# Mutating a minibinder against a bacterial CoA-binding domain-containing protein

Target sequence: MAEVQHVDEAFETLKNAKVVAVVGISPKPERPSYYTTEKVVKKGKHKIYLVNPRYAGQEIFGIKVLPSLKDVPEPIDIVNVYRNPAHAEEVIKEALEVGAKAVWFQPGAENLEVIEKYKDKIKIIYNACIGVEAGYL

Starting binder, 79 residues: MTPAELADVARESLDIIAEIGDREALLRHFAIWNQLDRIDEEGEPGEAEAILASVAEQASEFLPEARRKLREHRRRRNQ

Folding the sequences together gives this model.
Amino acid sequence: MAEVQHVDEAFETLKNAKVVAVVGISPKPERPSYYTTEKVVKKGKHKIYLVNPRYAGQEIFGIKVLPSLKDVPEPIDIVNVYRNPAHAEEVIKEALEVGAKAVWFQPGAENLEVIEKYKDKIKIIYNACIGVEAGYL
Amino acid sequence: MTPAELADVARESLDIIAEIGDREALLRHFAIWNQLDRIDEEGEPGEAEAILASVAEQASEFLPEARRKLREHRRRRNQ
């Protein structure tokens, strides 16, 4: 069984990051993607991009939602993922294509088989919540 | 249970976990509630109801355990 949790690595990755792109963000306040991302935005320590083709063109937290990671206009340190685990490989491939430094799967979005396949290609964080780690900043 | 009701239960759950300081419970909490974001992703009407029912079931099993742990935590702190 692979080691699952790297909490200290997650915090350090967040602390050292400047640009976070959140994939799978919802405009509905009751959704975890919304209220967890709100915590990160309110900390004010990161440049936040929001990505969801379903909601592209809308504003959440005063930030325009983009249709794709390819539309983020600067290098991405963390791709933070709220997608169904069935899309984990798709998200990692997109992150690699745009040269993101790390992919951070929120709890329940990870696919361990996919993570094993790509762990040597890009830093992958899972079993950690970005909103929790942001609380320690 | 409605999405709004699940959000209220989520808030109680997070308050409990924060008081106890139980990181493992915190990760399990998010693994349960983060499933609600799938509703917005896939979009099939029957799937939305199935996701809600599954999350509600998991939450209704999780919350009583969290409440019991809180009572135990408070009892030990007060001794």

The binder's second helix lay across a site with two characters. Its L26, L27, F30 and A31 covered a largely nonpolar patch around target P107, C129 and V132, while its acidic D40 and E41 paired with basic target K28, R31 and R83.

All structures and binding effects described here were predicted by computation, and none was measured. Each round mutated the working design, the best binder up to that point.

## Round 1: A10→G and W33→M

Binder A10, in helix 1, grazed target Y35, and W33, in helix 2, grazed target P32 and Y35. With both replaced, predicted affinity increased greatly. The new residues kept those light contacts, while binder A7 and R11 settled against target Y35. Removing bulk may have let helix 1 fit better. This became the working design.

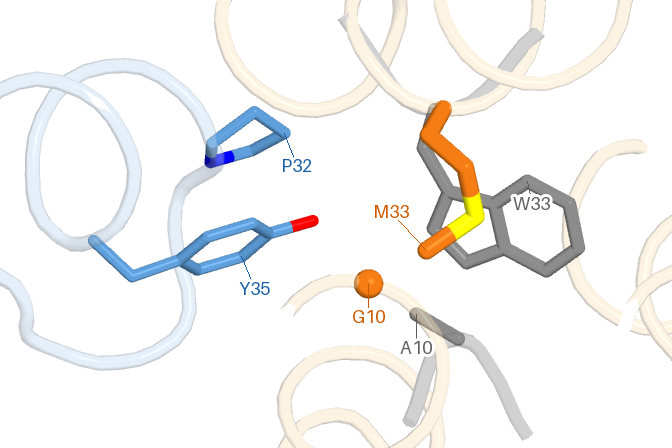
A10→G and W33→M beside target P32 and Y35, with old side chains gray, new ones orange and target residues blue. Each close-up shows one of several predicted models, with close polar atoms joined by dashes; the discussion ignores those that don't recur across predictions.

## Round 2: G10→A

Alanine was restored where G10 skimmed target Y35. The predicted effect was negative. Binder A7 and L14 lost their packing against that ring, suggesting that glycine helped seat helix 1.

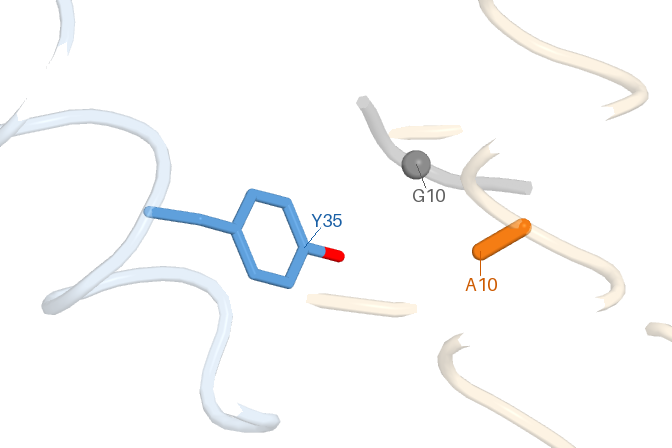
G10→A beside target Y35.

## Round 3: G10→Y and L36→W

G10 lay near target Y35, while L36 touched target P32 and hydrogen-bonded through its backbone to target R31. Predicted affinity decreased sharply. Both rings found contacts, but the backbone bond disappeared, perhaps because tryptophan crowded the target loop.

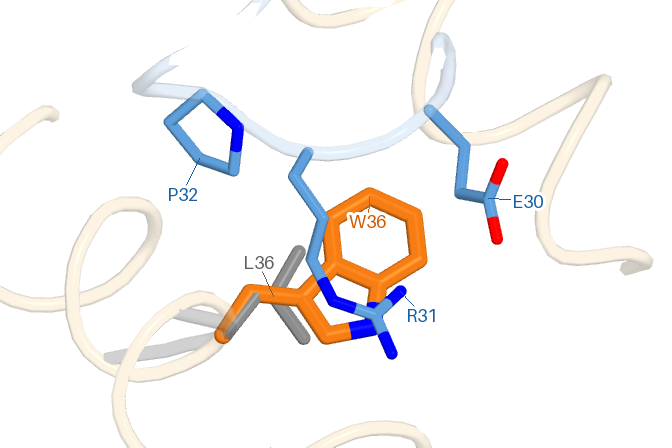
L36→W with target E30, R31 and P32.

## Round 4: L14→W and F30→D

L14 rested on target Y35 and K39, and F30 on target P107 and V132. The pair of mutations was expected to reduce affinity. W14 left target Y35, and D30 placed a charge against target P107 and C129, where shedding water was probably costly. Either could have been responsible.

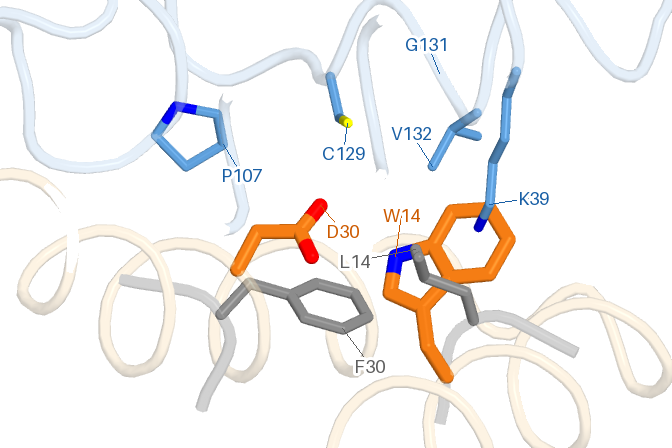
L14→W and F30→D overlaid beside target K39, P107, C129, G131 and V132.

## Round 5: G10→Y and E41→Q

G10 brushed target Y35, and E41 formed a salt bridge with target R83. Predicted affinity was essentially unchanged. The binder shifted, and Q41 hydrogen-bonded to target R83 and the backbone of target G24 and Y82. Position 10 could evidently hold a large residue in this combination. Neither mutation was kept.

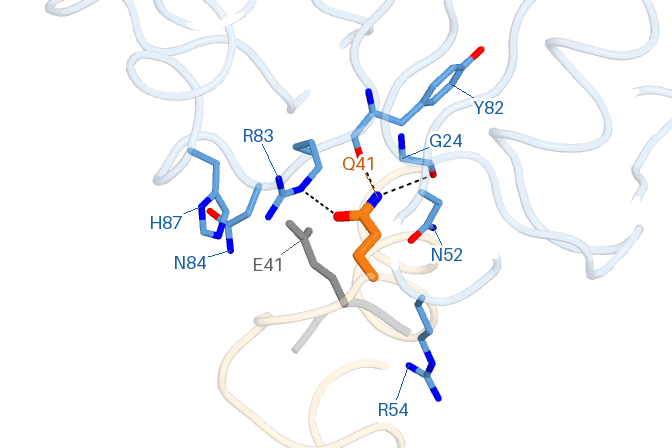
E41→Q near target G24, Y82, R83, N84 and H87.

## Round 6: G10→A and R23→N

G10 had little contact, whereas R23, in helix 2, lay along target V7, V132 and Y136 and paired with target E133. The predicted effect was strongly negative. Neither replacement held a lasting contact. Alanine had already been unfavorable alone, and asparagine probably added to the cost.

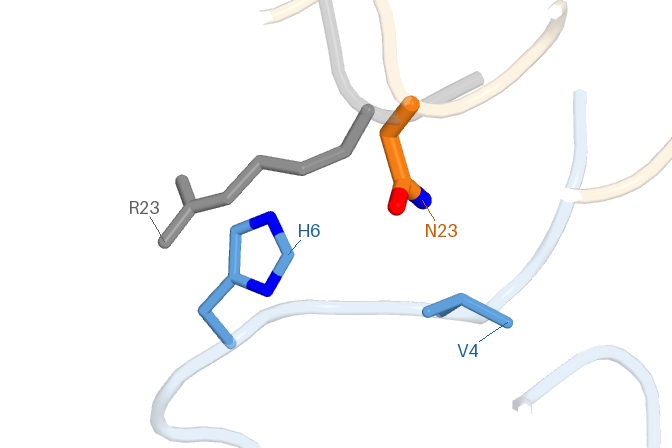
R23→N overlaid near target V4 and H6.

## Round 7: R11→W and A31→V

R11 touched target Y35 and hydrogen-bonded to the backbone of target P29, while A31 met target P107. Predicted affinity decreased. W11 packed against target Y35 and K39, and V31 against target P107 and G108. The added packing may not have repaid the loss of the hydrogen bond and of binder D15's salt bridge to target K39.

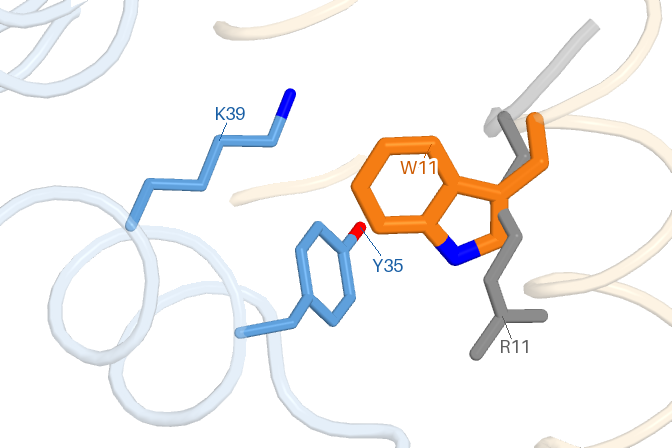
R11→W overlaid beside target Y35 and K39.

## Round 8: R23→P and A31→Q

R23 paired with target E133, and A31 sat against target P107. Together, these mutations were expected to reduce affinity. Q31 preserved its contact, but P23 made no stable one. Proline, which lacks a backbone amide hydrogen, may also have disturbed helix 2.

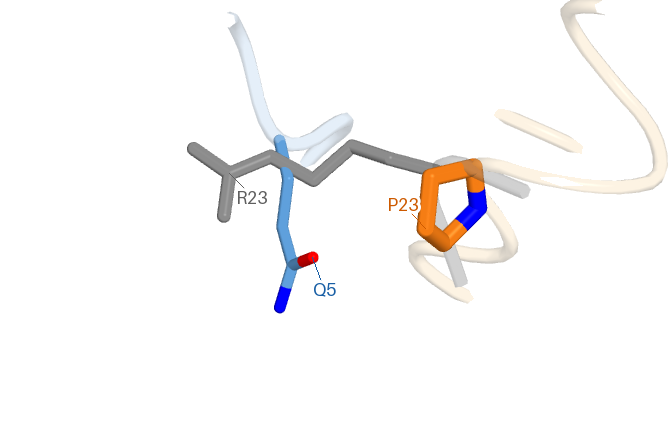
R23→P overlaid near target Q5.

## Round 9: R23→Q

Glutamine alone replaced the arginine spanning target V7, V132, E133 and Y136. Predicted affinity increased, and the mutation was carried forward. Q23 hydrogen-bonded to the backbone of target N127, and binder R11 gained a salt bridge with target E38. Glutamine plausibly offered a reach that asparagine lacked and a donor that proline lacked.

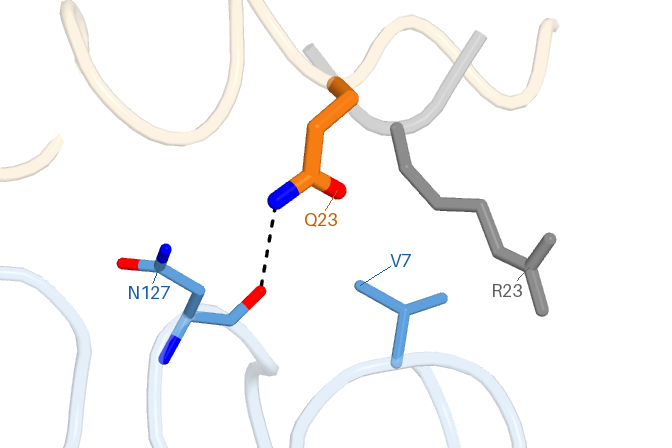
R23→Q overlaid beside target V7 and N127.

## Round 10: D15→Q and F30→Q

D15 paired with target K39, and F30 now lay against target P32, P107 and C129. A large decrease in predicted affinity followed. The binder shifted, Q15 lost the salt bridge and Q30 lost target P32. The two effects could not be separated here.

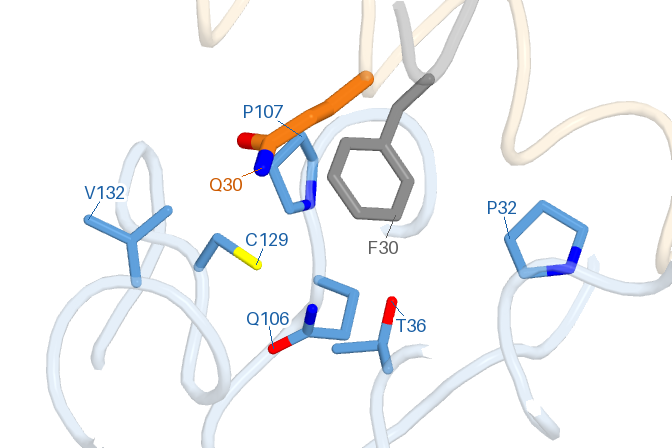
F30→Q near target P32, P107 and C129.

## Round 11: L36→F and D40→G

L36 contacted target E30 and R31, and D40 formed salt bridges with target K28 and R31. The predicted effect was negative. F36 kept the packing but lost the backbone bond to target R31, while G40 disengaged. Fewer polar links to this charged loop were a likely cause.

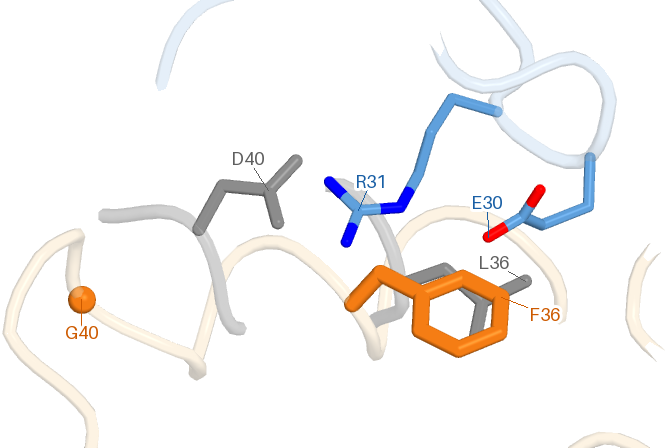
L36→F and D40→G overlaid beside target E30 and R31.

## Round 12: E24→P

E24, in helix 2, had no persistent target partner. Proline there was expected to reduce affinity greatly. It also had no partner, yet binder L6, A7 and L14 lost contacts, suggesting that backbone strain altered how both helices sat.

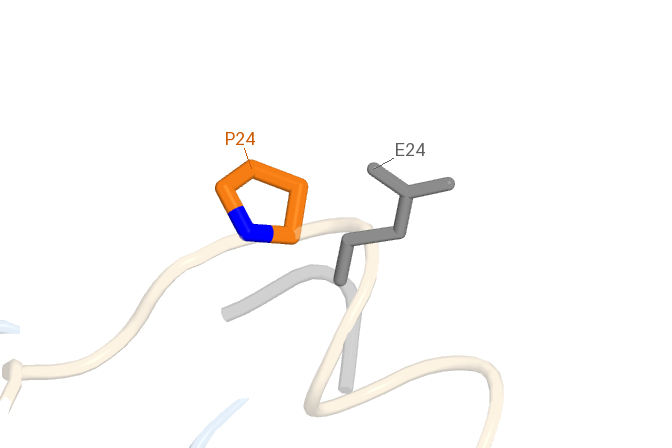
E24→P, with no target residue close enough to draw.

## Round 13: F30→L

Leucine replaced the ring that met target P32, P107 and C129. Predicted affinity decreased. L30 retained the latter two contacts but was apparently too short to reach target P32, so nonpolar character alone seemed insufficient.

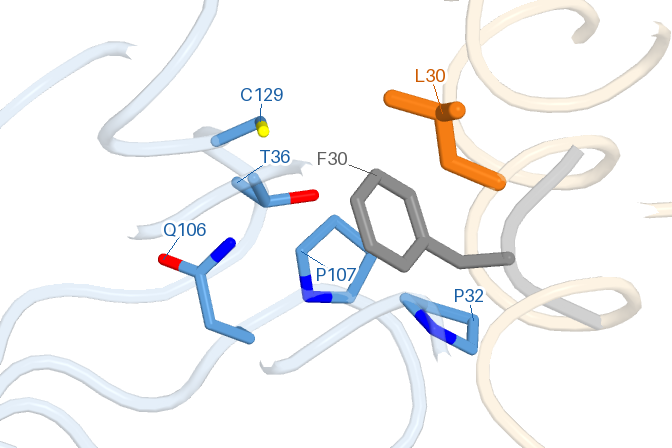
F30→L near target P32, T36, P107 and C129.

## Round 14: F30→R

The same ring, spanning target P32 to P107, gave way to arginine. The predicted effect was neutral, and F30 stayed. R30 touched both prolines and hydrogen-bonded to target T36. Its length probably let it bridge a gap that aspartate, glutamine and leucine had not.

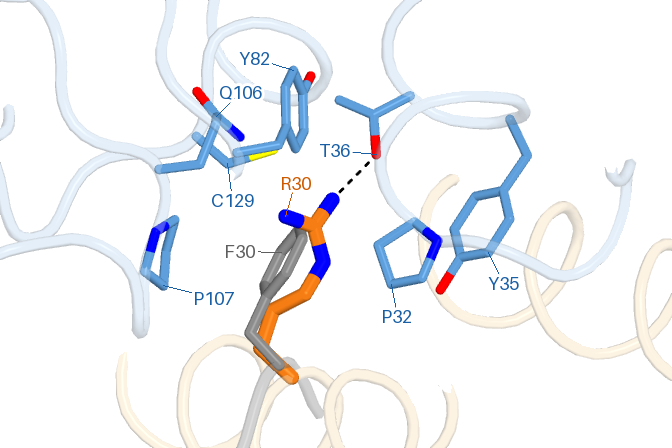
F30→R near target P32, Y35, T36 and P107.

## Round 15: D15→A and L27→V

D15 paired with target K39, and L27 leaned on target P107 and N127. Predicted affinity held about level, and neither mutation was adopted. Both the salt bridge and the packing vanished, suggesting that they were dispensable and that F30→Q was the likelier liability in round 10.

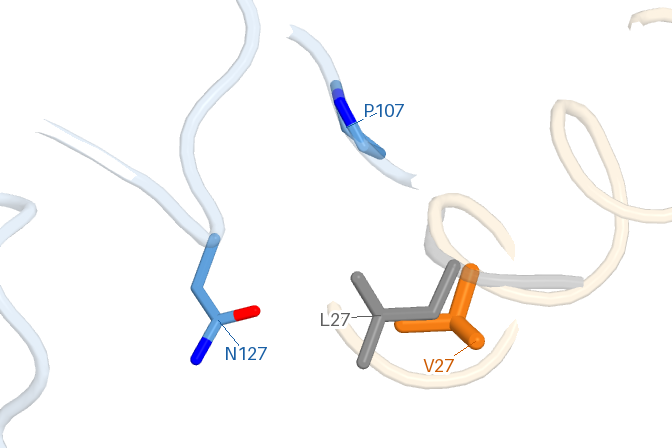
L27→V beside target P107 and N127.

## Round 16: D37→G and A66→L

D37 touched target R31 and hydrogen-bonded to target S33, while A66, in helix 3, was outside the interface. The pair was expected to enhance affinity and was retained. G37 only grazed target R31, and L66 found no target partner. The contacts did not explain the gain, and neither mutation was tested alone.

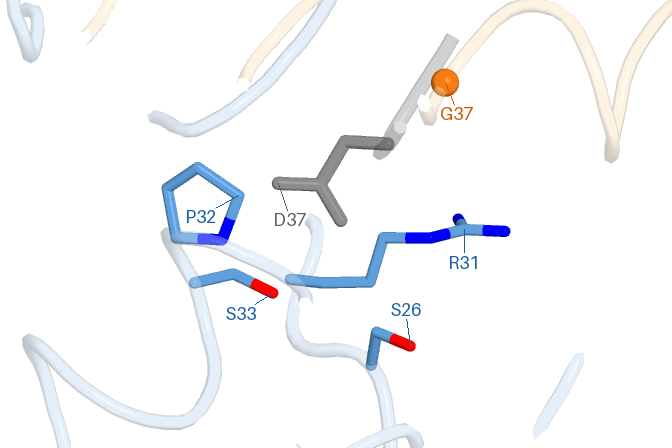
D37→G near target S26, R31, P32 and S33.

## The final design and what the target wants

The best design came from round 16 and carried A10→G, R23→Q, W33→M, D37→G and A66→L. Its predicted affinity was far above that of the starting binder.

Final sequence: MTPAELADVGRESLDIIAEIGDQEALLRHFAIMNQLGRIDEEGEPGEAEAILASVAEQASEFLPELRRKLREHRRRRNQ

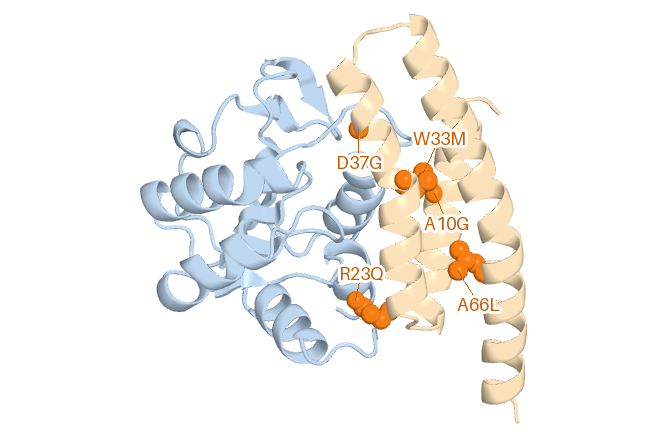
The final complex, with the target pale blue, the binder pale orange and side chains that differ from the start as orange spheres.

The predictions favored an interface built from two helices. In helix 1, L14 packed among target Y35, K39 and V132, R11 paired with target E38, and glycine was preferred to alanine at position 10. In helix 2, they favored glutamine at 23, bonding to the backbone of target N127, and phenylalanine or arginine at 30, long enough to span target P32 and P107. Binder N34 bonded to the backbone of target P107, while L36 and acidic D40 held the loop around target R31. Support for positions 11, 14, 36 and 40 came only from paired mutations, and position 34 was never varied.

The predictions disfavored proline at binder position 24, shorter side chains at 30 and, less certainly, aromatic bulk at 11, 14 or 36. They did not reward every polar contact: those of binder D15, R23 and D37 were each given up in designs with no loss of predicted affinity.